Side-chain swaps in a minibinder against a YCII-related protein

The target is a YCII-related domain-containing protein from Actinomycetota, and the sequence used here may be just one domain of it.

Target sequence: MSTFVFRLEAPRPNFALDMTDEERQVMARHAAYWQPFIDSGQMVVFGPVLEQTGSWGLGVIEAEDEDELRQFAAADPVVTTGTGNIEIGKMLAGFVRPA

The site is mostly helical, with a few loop residues. It offers the aromatic rings of Y33, F37 and F72, the prolines P36 and P77, the polar S40 and Q42, the acidic D39, E64 and E68, and the basic R29.

The binder has 94 residues and meets this surface with its first two helices.

Starting binder: NEALEALERVFIRLSGRMQKKFRRRMRKARKNSKNEEEAEEKARKIRRKFRRDLRKLIRKYAKGVIDIQENGGTEEKVEKYAKELEEIAEEALQ

Every structure and binding outcome below is computed, and none has been measured. Each variant is made from the running best, initially the starting binder, and all swaps are in the binder.

1. With the running best as the baseline, R23→Y/R51→N sharply lowers predicted affinity. Binder R23 forms a salt bridge with target D39, while binder R51 hydrogen-bonds to the backbone of target S40 and rests against S40 and Q42. The variant cannot be placed reliably on the target, so its contacts are unknown. Removing long, positive side chains near an acidic surface is a plausible cause, but neither swap can be blamed alone.

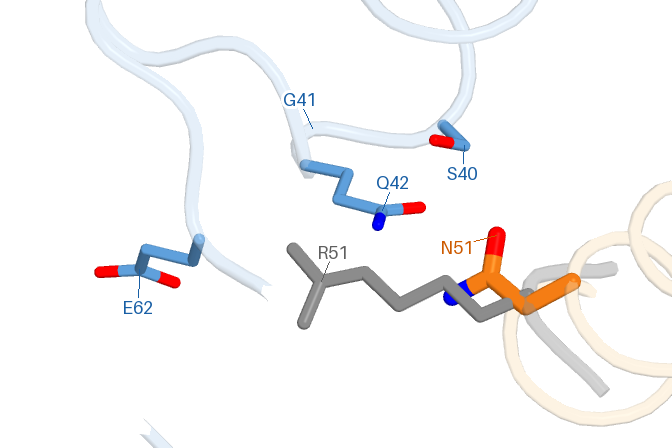
R51→N beside target S40, G41, Q42 and E62, with the old side chain in gray, the new one in orange and target residues in blue. The close-ups each come from a single predicted structure, whose polar contacts are dashed; the text goes by what most predictions agree on, which may be fewer bonds.

2. Here K31→E/I66→A is examined, and it enhances predicted binding. Binder position 31 has no lasting contact with the target before or after, and shrinking I66 to alanine gives up a contact with target Q71. The contacts do not explain the gain. Both swaps are carried forward.

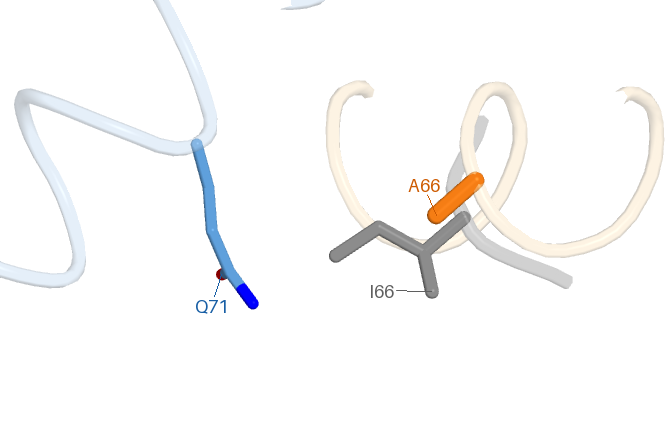
I66→A beside target Q71.

3. Following F50→R, the target is expected to be bound far worse than by the running best. The phenylalanine lies against target D39 and S40. Arginine still touches S40 and hydrogen-bonds to the D39 backbone, but binder R23 loses its salt bridge to D39, and binder F11 moves from target Y33 to P36. The new hydrogen bond apparently cannot make up for the missing ring and the disturbance around it.

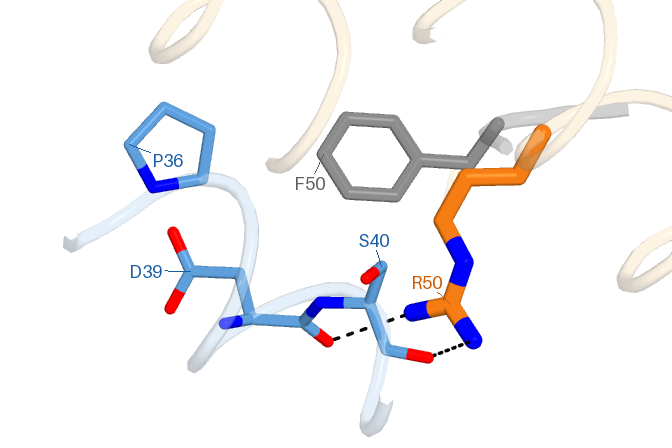
F50→R beside target P36, D39 and S40.

4. Here F50→H/R59→N greatly lowers predicted binding. Histidine puts a smaller, more polar ring where F50 meets target D39 and S40, and asparagine lacks the charge that pairs R59 with target E68. No dependable model of the complex emerges, and either swap or both could be responsible.

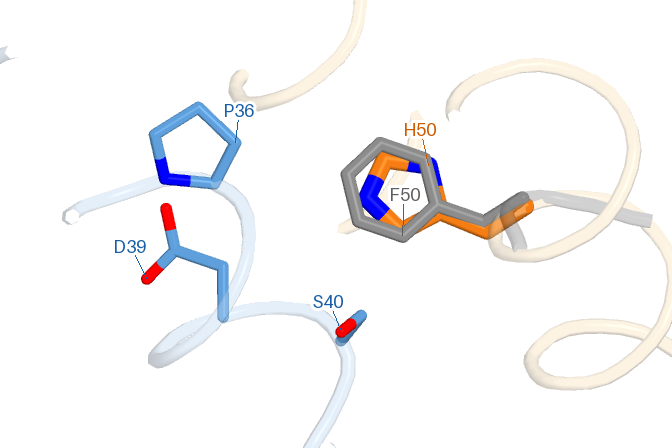
F50→H beside target P36, D39 and S40.

5. The F22→K/R23→E/L54→N variant is predicted to lose much of its affinity. Binder position 22 gives up a glancing contact with target D39, and position 23 loses its salt bridge to the same residue. The binder shifts on the site, with N54 meeting target D39 and S40 where leucine met P36. Repulsion between the new glutamate and D39 may contribute, as may the loss of a nonpolar side chain at 54.

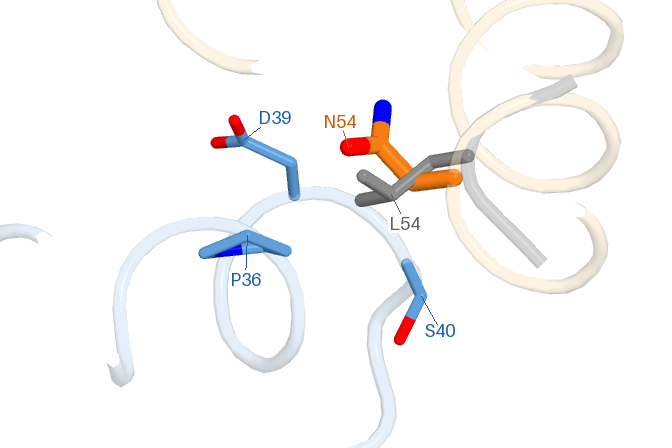
L54→N beside target P36, D39 and S40, with the old binder overlaid on the new pose.

6. Taking the running best as the baseline, R47→E/R51→Y steeply lowers computed affinity. Both arginines hydrogen-bond to the target backbone, R47 at D39 and S40, and R51 at S40. Glutamate cannot donate such bonds and brings negative charge toward D39, while tyrosine is stiffer than arginine and uncharged. These are only possible reasons, since the variant's position on the target is uncertain.

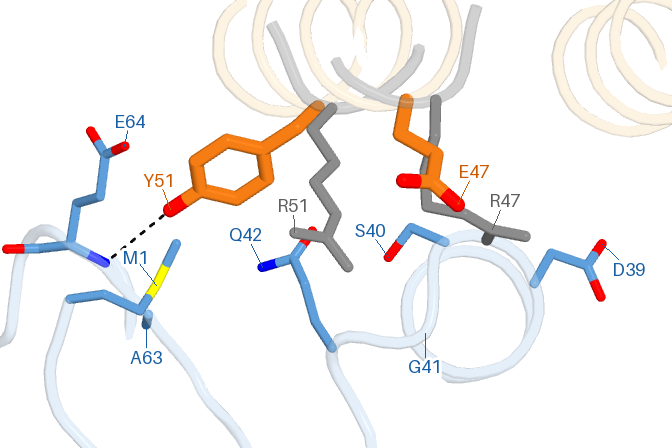
R47→E/R51→Y with nearby target residues, including D39, S40, Q42 and E64.

7. Here R59→Y is examined, and predicted binding is diminished by it. Arginine both lies against target E68 and forms a salt bridge with it, whereas tyrosine keeps only the packing. Because this swap is made alone, it suggests that the charge pairing is worth more than simply filling the space.

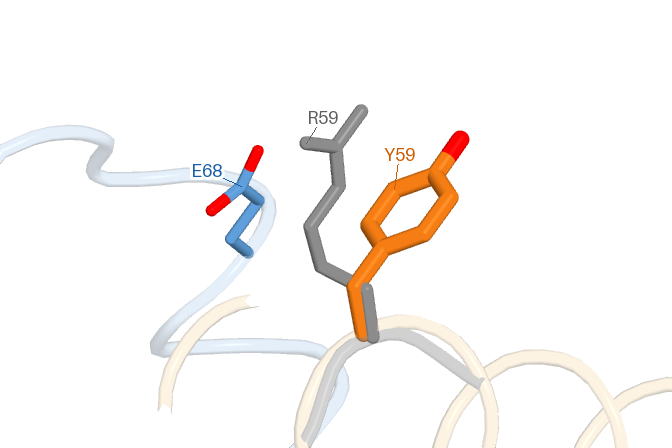
R59→Y beside target E68.

8. Following E8→M/Q19→T/Q69→I, the target is expected to be bound much less well than by the running best. Binder M8 keeps the contact with target P77 and adds Y33, but cannot form the glutamate's salt bridge with target R29, which now sits near the like-charged binder R9. Binder T19 still touches target D39, without the glutamine's hydrogen bond or its contact with P36. Position 69 loses a faint contact with target T80. The lost polar pairings are likely contributors, though their shares cannot be separated.

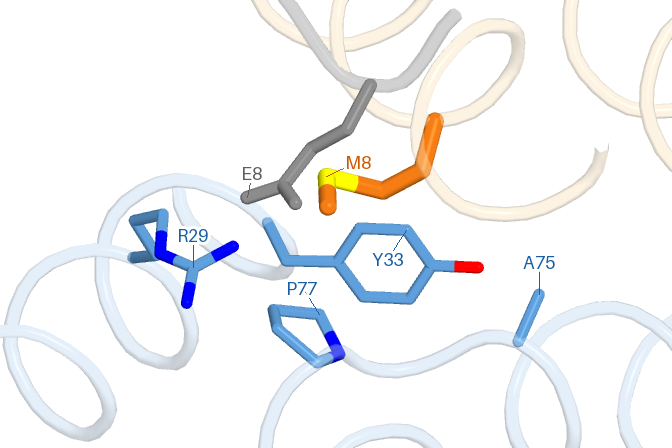
E8→M beside target R29, Y33, A75 and P77.

9. Here I58→M raises predicted binding. Isoleucine touches target F37 and F72, and methionine keeps both while also reaching Y33. Its longer, unbranched side chain probably fits this aromatic cluster better, and sulfur often sits favorably against rings. Neighbors adjust too: binder L54 gains target F37, and binder A62 gains target F72 as binder Y61 leaves it. The swap is carried forward.

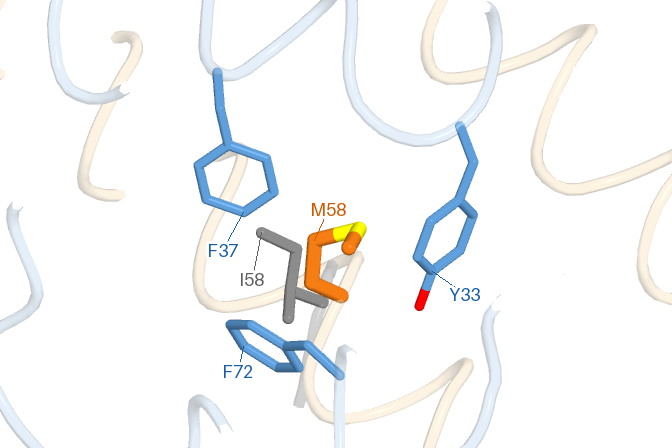
I58→M beside target Y33, F37 and F72.

10. The L54→D variant is predicted to lose affinity. Leucine covers target P36 and F37, but aspartate reaches only P36. Binder Q19 and R47 also lose their hydrogen bonds to target D39. A carboxylate is costly to strip of water, which probably makes it a poor match for this nonpolar patch.

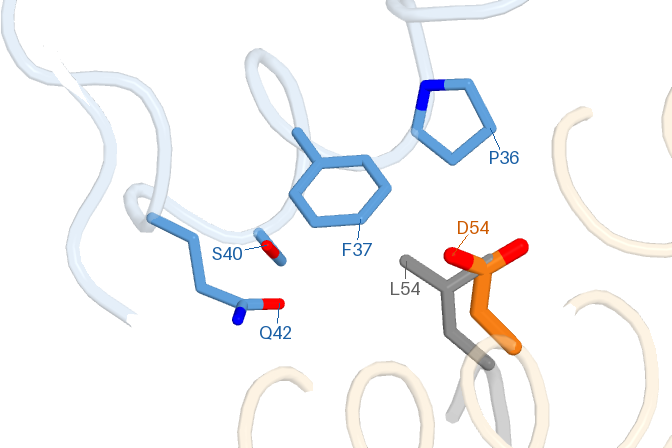
L54→D beside target P36, F37, S40 and Q42.

11. Relative to the running best, E8→K/Y61→W greatly lowers modelled affinity. Reversing the charge at binder position 8 removes the salt bridge with target R29, and the lysine instead hydrogen-bonds to the backbone of target A75. At position 61, tryptophan keeps the tyrosine's contact with A75 but trades target Y33 for Q71 and F72. The broken charge pair echoes variant 8, although the bulkier ring may also matter.

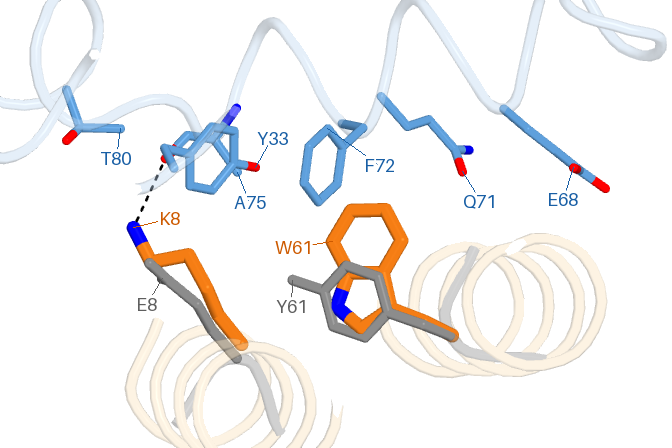
E8→K/Y61→W near target Y33, Q71, F72 and A75, with the old binder overlaid on the new pose.

12. Here I46→A is examined, and predicted binding is essentially unaffected. Neither side chain is in regular contact with the target, so bulk at this position seems to matter little to the interface. The running best keeps I46.

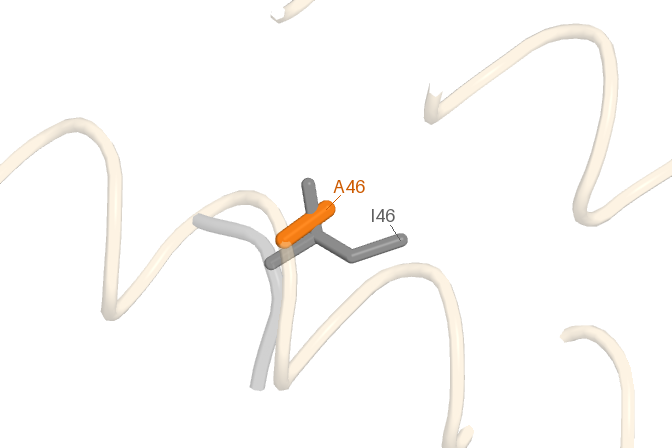
I46→A, with no target residue near enough to be drawn.

13. Following R47→I/R51→A/Y61→Q, the target is predicted to be bound far worse than by the running best. The arginines' hydrogen bonds to the target backbone at D39 and S40 disappear, with I47 only grazing S40 and A51 making no stable contact. Binder Q61 touches target F72 in place of Y33 and A75. Every variant that replaces R51 has fared badly in the predictions, but always alongside other swaps.

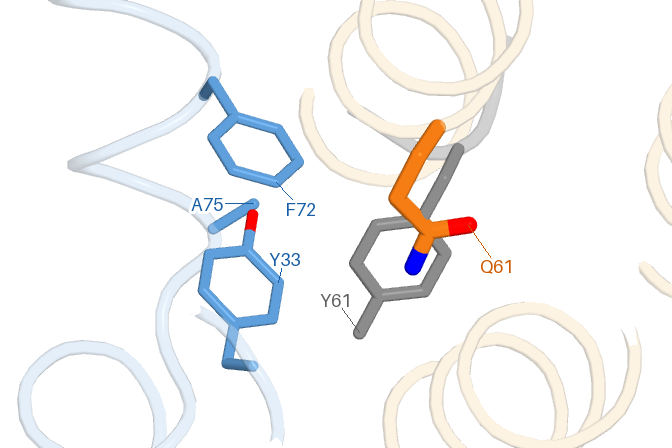
Y61→Q beside target Y33, F72 and A75.

14. Here R44→E keeps predicted binding about steady, and the swap is not retained. Binder position 44 makes no consistent target contact with either charge. Nearby, binder R47 loses its hydrogen bonds to the backbone of target D39 and S40 at no evident cost. A hydrogen bond seen in a model is therefore not necessarily one the interface depends on.

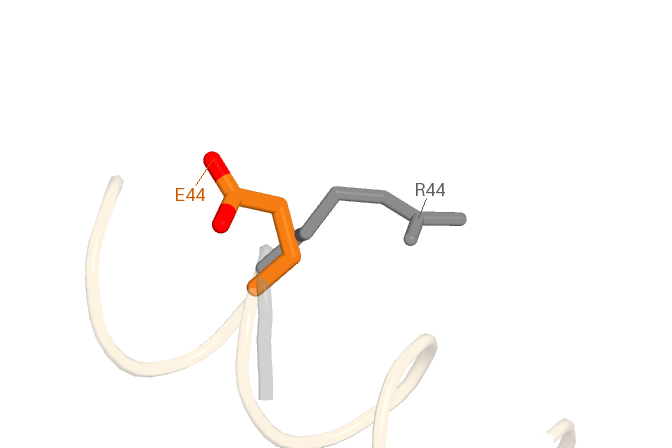
R44→E, with no target residue near enough to be drawn.

15. The I12→L/F50→Q/R59→Y variant is expected to lose affinity. Binder L12 keeps target A32 and adds R29, while Q50 merely brushes target S40, where the ring covered D39 and S40. Binder Y59 lies against target E68 and F72 without the salt bridge. The result agrees with the single swaps in variants 3 and 7, and leaves the effect of I12→L unresolved.

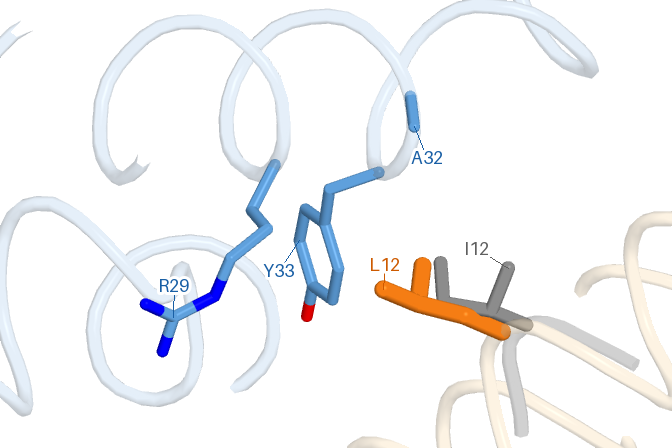
I12→L beside target R29, A32 and Y33.

16. With the running best as the baseline, F11→L/Q19→M/K83→E raises predicted affinity. Binder L11 touches target Y33, as the phenylalanine did. Binder M19 keeps the contacts with target Q35, P36 and D39 but gives up the hydrogen bond to D39, and position 83, on the binder's third helix, stays out of the interface. Methionine may suit the nonpolar ring of P36, but the contacts do not show which swap helps. All three are carried forward.

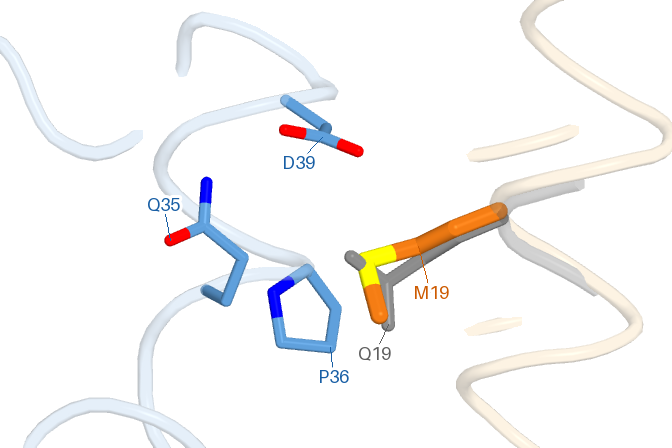
Q19→M beside target Q35, P36 and D39.

17. Here M58→I is examined, and it diminishes computed binding. Isoleucine retains target F37 and F72 but no longer reaches Y33. This reverses variant 9 in a different background, strengthening the inference that spanning the whole aromatic cluster is useful.

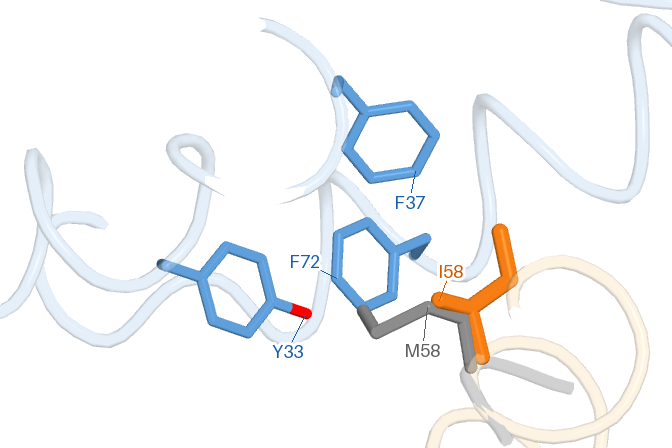
M58→I beside target Y33, F37 and F72.

18. Following L11→V, the target is expected to be bound about as well as by the running best. The shorter valine loses target Y33, but binder I12 picks up that ring, and binder Y61 gains a hydrogen bond to the backbone of target A75. These adjustments may offset the loss. The running best keeps L11.

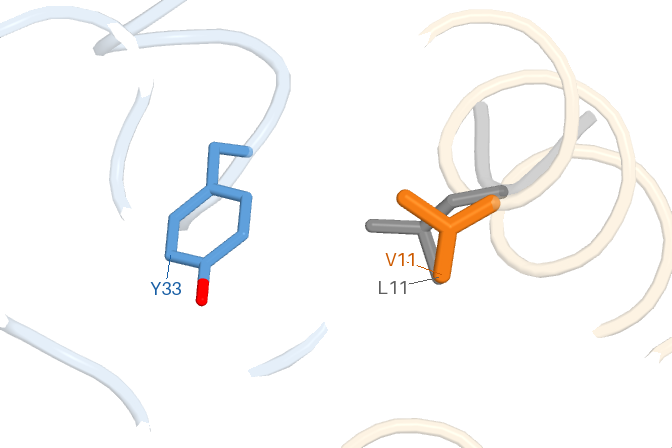
L11→V beside target Y33.

19. Here L54→I leaves predicted binding roughly steady, and leucine stays. Both side chains rest on target P36 and F37. Set beside variant 10, this suggests that nonpolar character matters more at this position than the exact branching.

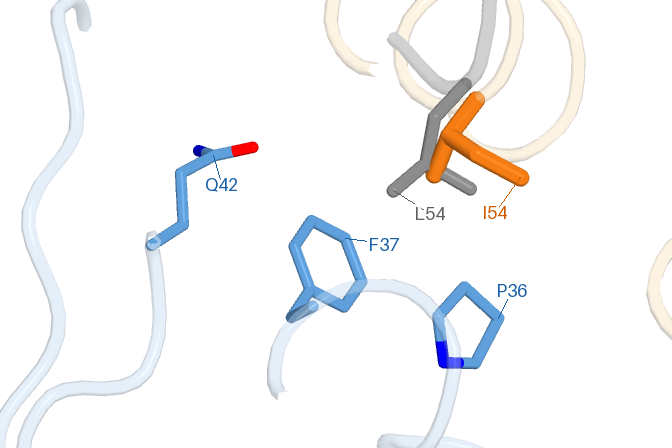
L54→I beside target P36, F37 and Q42.

The best design overall is variant 16, which is predicted to bind far better than the start. It carries F11→L/Q19→M/K31→E/I58→M/I66→A/K83→E.

Final binder: NEALEALERVLIRLSGRMMKKFRRRMRKARENSKNEEEAEEKARKIRRKFRRDLRKLMRKYAKGVADIQENGGTEEKVEKYAEELEEIAEEALQ

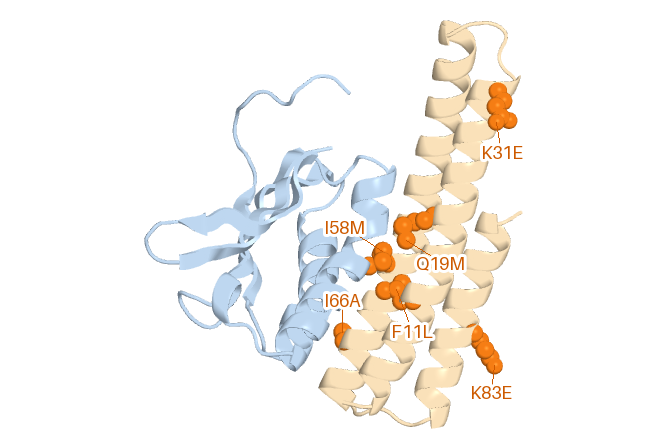
The final complex, with the target in pale blue, the binder in pale orange and the side chains that differ from the start as orange spheres.

Against this target, the predictions favor a nonpolar center flanked by complementary charges. The clearest evidence comes from single swaps in the binder's second helix. These favor methionine over isoleucine at 58, spanning target Y33, F37 and F72, and leucine or isoleucine at 54, against target P36 and F37. They also favor phenylalanine at 50, beside target S40, and arginine at 59, paired with target E68.

Combined swaps give less certain support for keeping binder E8 opposite target R29, binder R23 opposite target D39, binder R51 and perhaps R47 at the target backbone around S40, and binder Y61 against target Y33 and A75. Methionine at binder position 19 belongs to a favored combination, and position 11 accepts leucine or valine. Binder R55 pairs with target E64 and E68 but is untested, while positions 44 and 46 tolerate the swaps tried. The predictions argue against putting charged or polar side chains at 50 or 54, and against removing or reversing the binder charges that face target R29, D39 and E68.